Q: The target is a TIGR03667 family PPOX class F420-dependent oxidoreductase from unclassified Chloroflexota, possibly just one domain.

Target sequence: MSEKLEKRLQEEAICWLTTVRQDGLPQPTPVWFLWQEGIFLIYSQPHARKVRNIRANPRVAINLNSDEWSNEVAIFYGRASLDFQPTPAHQVEAYLAKYRQGVADLGITPEEMAGEYSTAIWVVPDFVREE

Starting antibody heavy (HC) and light (LC) variable domains, each numbered sequentially: VH: DVQLQESGPSLVKPSQTLSLTCSVTGDIHRILHLSWIRKFPGNRLEYMGYVYSSGGAKYNPSLKSRISITRDTSKNQYYLDLNSVTTEDTATYYCANAFGYYWGQGTLVTVSA VL: DIVLTQSPATLSVTPGNSVSLSCRASQSVSQLLHWYQQKSHESPRLLIKFANELDSGIPSRFSGSGSGTDFTLSINSVETEDFGMYFCQQILRYPHTFGGGTKLEIK

Predicted complex (target, then binder):
Amino acid sequence: MSEKLEKRLQEEAICWLTTVRQDGLPQPTPVWFLWQEGIFLIYSQPHARKVRNIRANPRVAINLNSDEWSNEVAIFYGRASLDFQPTPAHQVEAYLAKYRQGVADLGITPEEMAGEYSTAIWVVPDFVREE
Amino acid sequence: DVQLQESGPSLVKPSQTLSLTCSVTGDIHRILHLSWIRKFPGNRLEYMGYVYSSGGAKYNPSLKSRISITRDTSKNQYYLDLNSVTTEDTATYYCANAFGYYWGQGTLVTVSA
Amino acid sequence: DIVLTQSPATLSVTPGNSVSLSCRASQSVSQLLHWYQQKSHESPRLLIKFANELDSGIPSRFSGSGSGTDFTLSINSVETEDFGMYFCQQILRYPHTFGGGTKLEIK
């Protein structure tokens, strides 16, 4: 995994989390994320489709956006773990620092955001495809 | 499947540098981060540190002035250097992937005069 | 550093009985905790990943539970091959610390 990819993971606002429905349909969704020490932290609403999918099948993929010509491809394959009683998002300093402006732009407080997005999804990657 | 194998000297004198190699074969893309762990006499495990595929490393604060973890991607090898060893560094040394799914067999290193 | 405290340090059991081993974290690690078995002269063997998921090939008499700071490894109807050391490890925060271990021995 390159230093360039590490920097992208620190700076980019969204990634695409792909989860799998029980009928096998893959569902990519854009999510806010914190990359910290080799692991993705994502906060979600407790009853979101992605949470239900992960309960049934914890295998997931995460990709970053690319440019118009797909010259910057990064895809992580791994496993998701759900935490329904996490440290709230507004109490994770690095997460709040990354998204403070985004929360303000939504017109809510950090506490309100943490109350709404009260389920943590930890994605531990097994391998990465970088191009 | 991925295989990890430690190699290096089994005996090192105090004050010298302990140098070990971890060789990776098989599905090498499954090694996102490579870590070194040691087991002391008395069954205590210590996480020593890891290296990113980018070459950056993180070290246990208890070792930070003495430890270096590096890699050579062209050889699929990872290296541990531990400086200024004492008899308290006698342990079995393992390489493992950073999340503990794959472990080498371990190599016993004795630090003795 | 996140400190993992395992208890008891030694657990004596007659084969056929069931046991529970405790691992307590100094701060929340969510479910990012693994359990290992290590027998004499062997590498650690992954038993339970993510607090409660059996690794491939591990007998169903092993199970794990817990989240946050309190975790339990349970062994139903202990067999003679189960004696040895058991370690927990958290993988949430660097360094990925281990507990001090529990020795499971024959009563």

A: All structures and changes in binding here are computed predictions, not measurements.

Q: What does L to G at LC position 32 do?

A: It is predicted to weaken binding greatly. LC L32, in CDR-L1, rests against the target's W122, and with glycine no reliable binding arrangement emerges. Removing the side chain probably leaves a gap beside that aromatic ring.

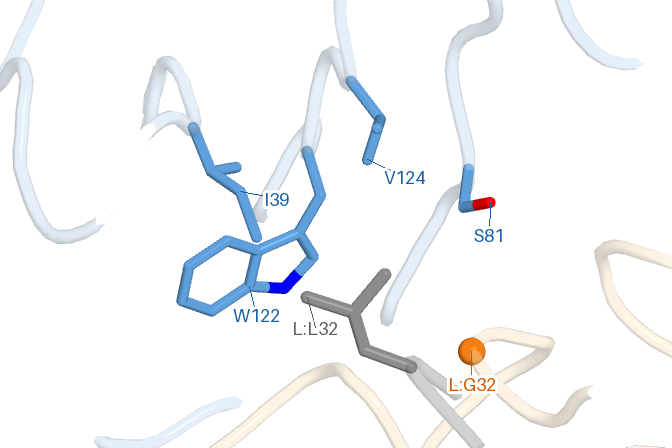
L to G at LC position 32 near target W122 and V124, with the old side chain gray, the new orange and target residues blue. In every panel, a dashed line is a polar contact in that particular model; the discussion ignores those that don't recur across predictions.

Q: What about F to I at LC position 50?

A: Predicted affinity holds about steady, so the parent sequence stays. Isoleucine keeps both of this CDR-L2 phenylalanine's contacts, with target R79 and V124, suggesting that hydrophobic bulk can substitute for the ring.

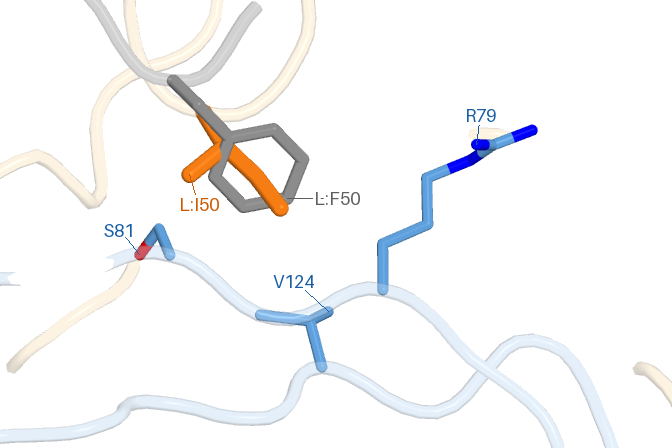
F to I at LC position 50, with target R79 and V124.

Q: And Y to R at HC position 101, with F to D at LC position 50?

A: This candidate is predicted to bind far worse. HC Y101, in CDR-H3, only grazes target V124 and D126, while LC F50 lies against R79 and V124. No convincing complex remains. Charge beside a valine may be costly, but either mutation could be responsible.

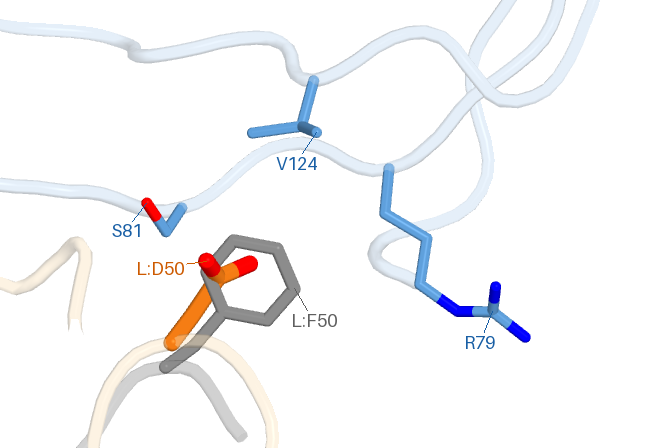
F to D at LC position 50, with target R79 and V124.

Q: How does F to V at HC position 99 fare?

A: Predicted affinity falls sharply. HC F99, in CDR-H3, covers target G38, I39 and V124, and the valine candidate has no dependable placement. Valine is hydrophobic too, but probably too short to span this patch.

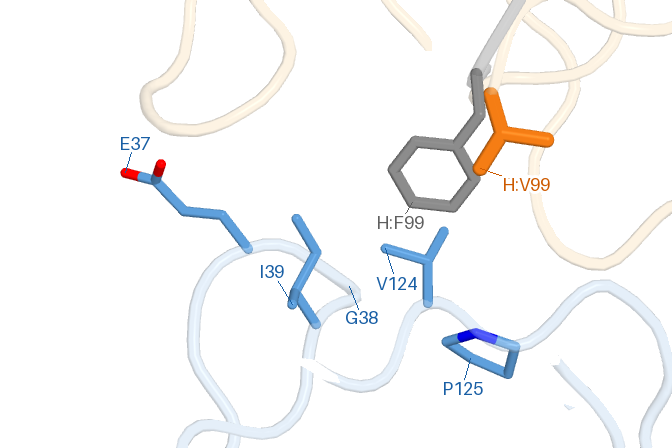
F to V at HC position 99, with target G38, I39 and V124.

Q: Suppose we combine H to R at HC position 29 and Q to D at LC position 31?

A: The modelled interaction gets stronger, and this becomes the parent sequence. In CDR-H1, HC R29 leans on target F127 as histidine does. LC Q31 only brushes target S81 and L82, whereas aspartate forms a salt bridge with R79 and a hydrogen bond to S81. HC Y52 also gains a hydrogen bond to the target's G38 backbone. The charge pairing is a plausible cause, though the mutations arrive together.

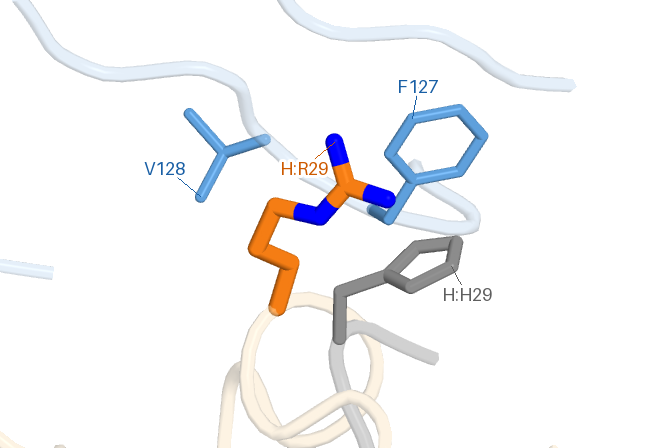
H to R at HC position 29, with target F127 and V128.

Q: What follows from F to V at LC position 50 and Y to L at LC position 94?

A: The pair is predicted to weaken binding substantially. Valine keeps target V124 but loses R79. In CDR-L3, leucine retains tyrosine's backbone hydrogen bond to target E37 but not its packing there. Despite new packing elsewhere, two salt bridges disappear: HC K58 to target E37, and LC D31 to target R79. The larger side chains may help support those pairings.

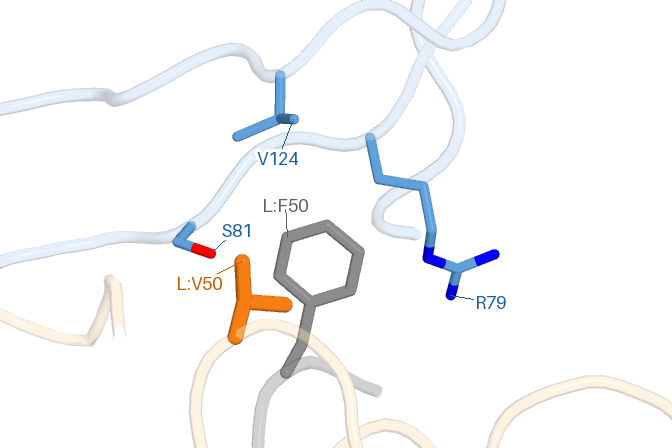
F to V at LC position 50, with target R79 and V124.

Q: And F to Y at LC position 50, plus R to I at LC position 93?

A: The candidate is predicted to bind much more weakly, and it sits differently on the target. Tyrosine touches target R79 but loses V124. LC R93 skims target Q36, E37 and W122, while isoleucine lands on R55 and F84. With the antibody repositioned, these contacts cannot single out either mutation.

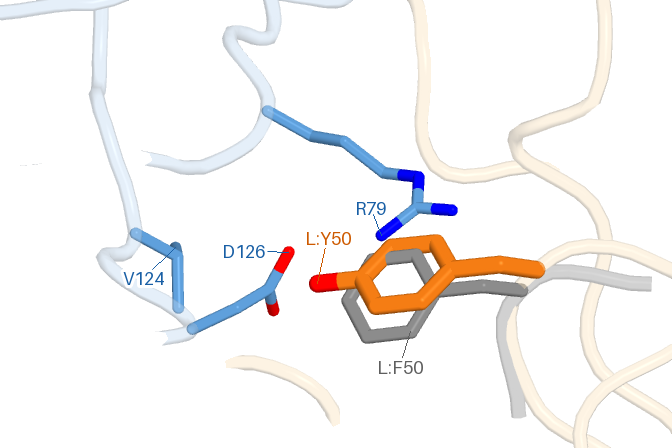
F to Y at LC position 50, with the old binder overlaid on the new pose near target R79 and V124.

Q: What happens with D to Q at LC position 31 and E to Q at LC position 53?

A: Predicted affinity falls. Both acids form salt bridges with target R79, which neutral glutamine cannot do. LC Q31 still hydrogen-bonds to target S81, and LC Q53 touches target P58. R79 now has the positive LC K49 nearby, so lost attraction and added repulsion may both contribute.

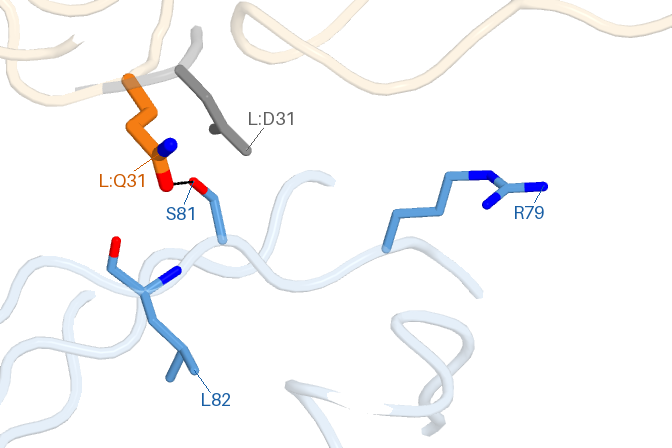
D to Q at LC position 31, with target R79 and S81.

Q: How about L to Y at LC position 32 with F to R at LC position 50?

A: The modelled interaction gets far weaker, with no trustworthy arrangement. In the parent sequence, LC L32 meets target W122 and V124, and LC F50 meets R79 and V124. Tyrosine may crowd its site, arginine may repel R79, or both.

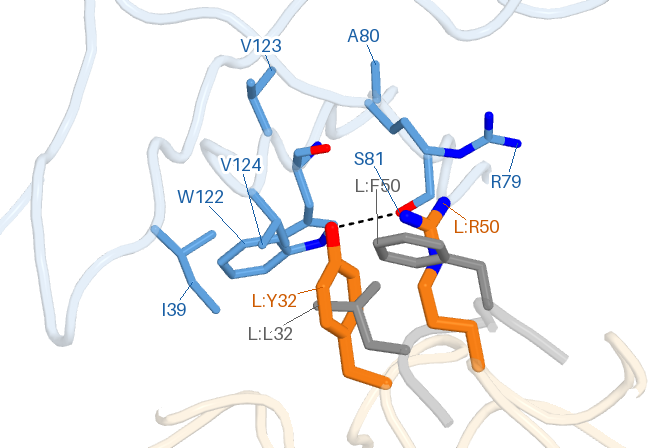
L to Y at LC position 32 and F to R at LC position 50, with target R79, W122 and V124.

Q: What of F to L at HC position 99 and F to K at LC position 50?

A: Together they are predicted to bind much worse, leaving the placement uncertain. Both rings flanking target V124 are gone. Leucine may cover target G38 and I39 less well, and lysine would bring positive charge toward R79, but the effects cannot be separated.

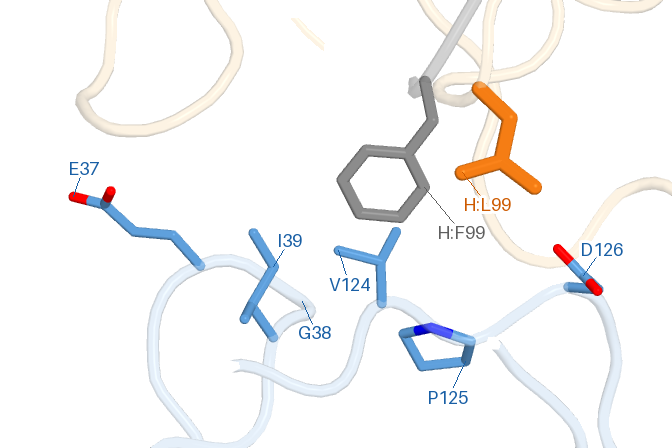
F to L at HC position 99, overlaid on the earlier pose with target G38, I39 and V124.

Q: And F to G at LC position 50, alone?

A: Predicted affinity falls steeply. Glycine loses target V124 and hardly reaches R79, and new HC contacts with target F76, D126 and V128 do not compensate. Since isoleucine is tolerated, the missing bulk is the likely cause.

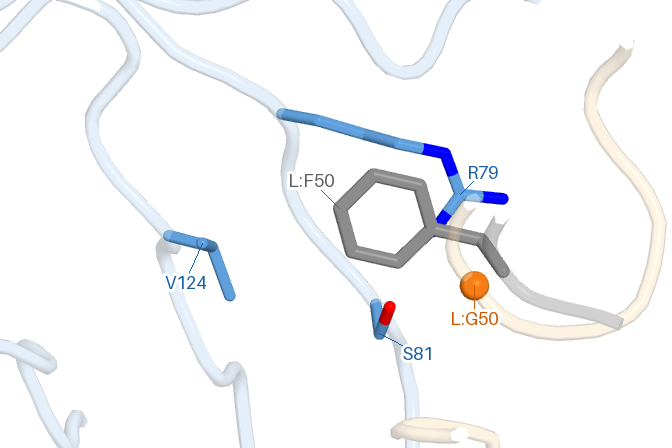
F to G at LC position 50, with target R79 and V124.

Q: What about R to D at LC position 93 and Y to Q at LC position 94?

A: These are predicted to weaken binding severely, and no credible complex emerges. LC R93 lies at the edge of target Q36, E37 and W122, while LC Y94 packs against E37 and hydrogen-bonds to it through the backbone. Aspartate may repel E37, and glutamine lacks the ring's broad surface.

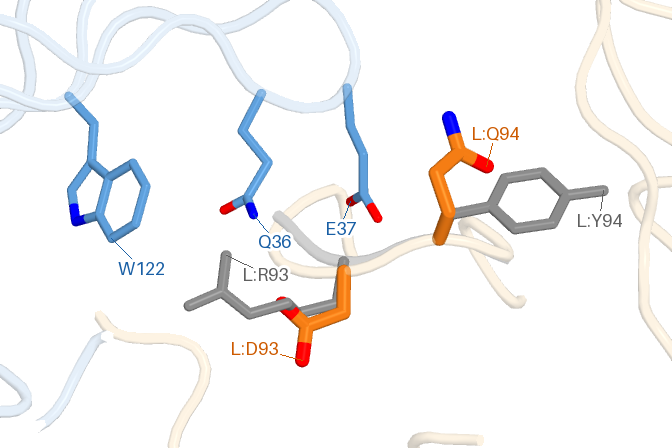
R to D at LC position 93 and Y to Q at LC position 94, overlaid on the earlier pose with target Q36, E37 and W122.

Q: How does S to I at LC position 30 fare?

A: It is predicted to bind more tightly and is carried forward. Serine scarcely meets target S81 through D83 and W122, whereas isoleucine settles against D83 and W122, probably offering the tryptophan more nonpolar surface. LC L32 loses its W122 contact in this model. The HC gains contacts, including a backbone hydrogen bond from its R29 to target V128, but those also appear with glycine at LC position 50, so they explain little.

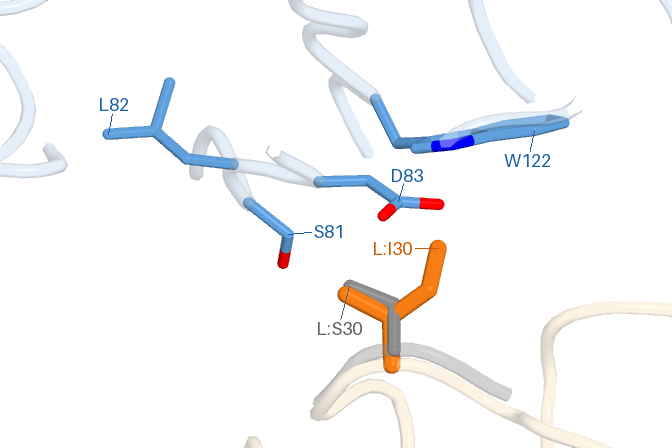
S to I at LC position 30, with target D83 and W122.

Q: And R to D at HC position 29?

A: Predicted affinity is essentially unchanged, so arginine stays. Aspartate gives up the packing on target F127 and V128 and the backbone hydrogen bond, while HC L32 picks up F127. This tolerance hints that LC D31 supplies more of the earlier paired gain.

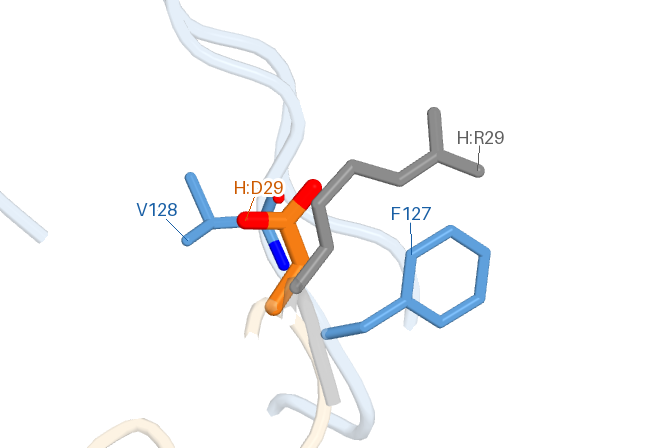
R to D at HC position 29, with target F127 and V128.

Q: What do L to I at HC position 32 and S to A at HC position 54 do?

A: They are predicted to strengthen binding, and both are kept. Isoleucine retains target P125 and V128, trading F76 and D126 for W35 and F127. In CDR-H2, serine touches target E3 and hydrogen-bonds to E6, whereas alanine makes a backbone hydrogen bond to E3. HC H33 now hydrogen-bonds to E6 and touches W35, while hydrogen bonds to the target's M1 and G38 backbones from HC S53 and Y52 are lost. Better aromatic packing may help, but neither mutation is isolated.

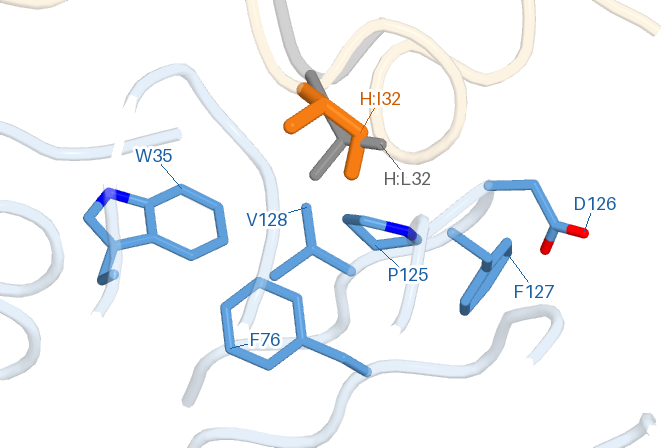
L to I at HC position 32, with target W35, P125, F127 and V128.

Q: Which candidate is best overall?

A: That one, carrying HC R29, I32 and A54 with LC I30 and D31. It is predicted to bind far better than the start, with a confidently modelled interface.

Its sequence: VH: DVQLQESGPSLVKPSQTLSLTCSVTGDIRRIIHLSWIRKFPGNRLEYMGYVYSAGGAKYNPSLKSRISITRDTSKNQYYLDLNSVTTEDTATYYCANAFGYYWGQGTLVTVSA VL: DIVLTQSPATLSVTPGNSVSLSCRASQSVIDLLHWYQQKSHESPRLLIKFANELDSGIPSRFSGSGSGTDFTLSINSVETEDFGMYFCQQILRYPHTFGGGTKLEIK

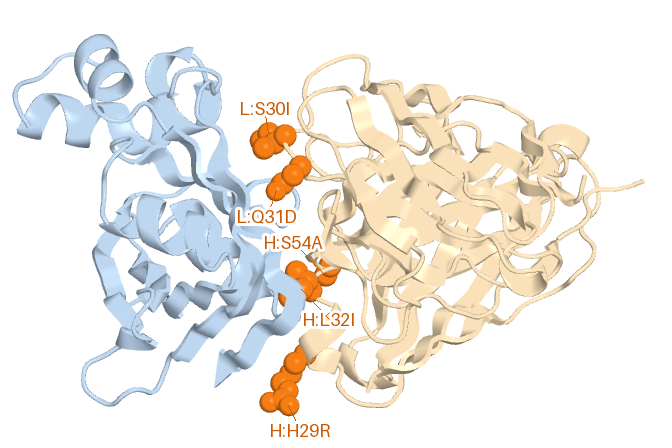
The final complex, with the target pale blue, the binder pale orange and side chains differing from the start as orange spheres.

Q: What does this target want from a binder?

A: The predictions favor hydrophobic coverage of target I39, W122 and V124: phenylalanine at HC position 99, phenylalanine or isoleucine at LC position 50, and aliphatic side chains at LC positions 30 and 32. HC I32 extends that coverage to target W35 and F127. Around it, they favor opposite charges, with LC D31 and E53 facing target R79, and HC K58 facing target E37 alongside LC Y94. HC position 29 appears flexible.

They disfavor shrinking HC F99 or stripping the side chain from LC position 32 or 50. On the less direct evidence of paired mutations, they also disfavor charge at LC position 50, neutralizing the acids near target R79, and replacing LC R93 or Y94.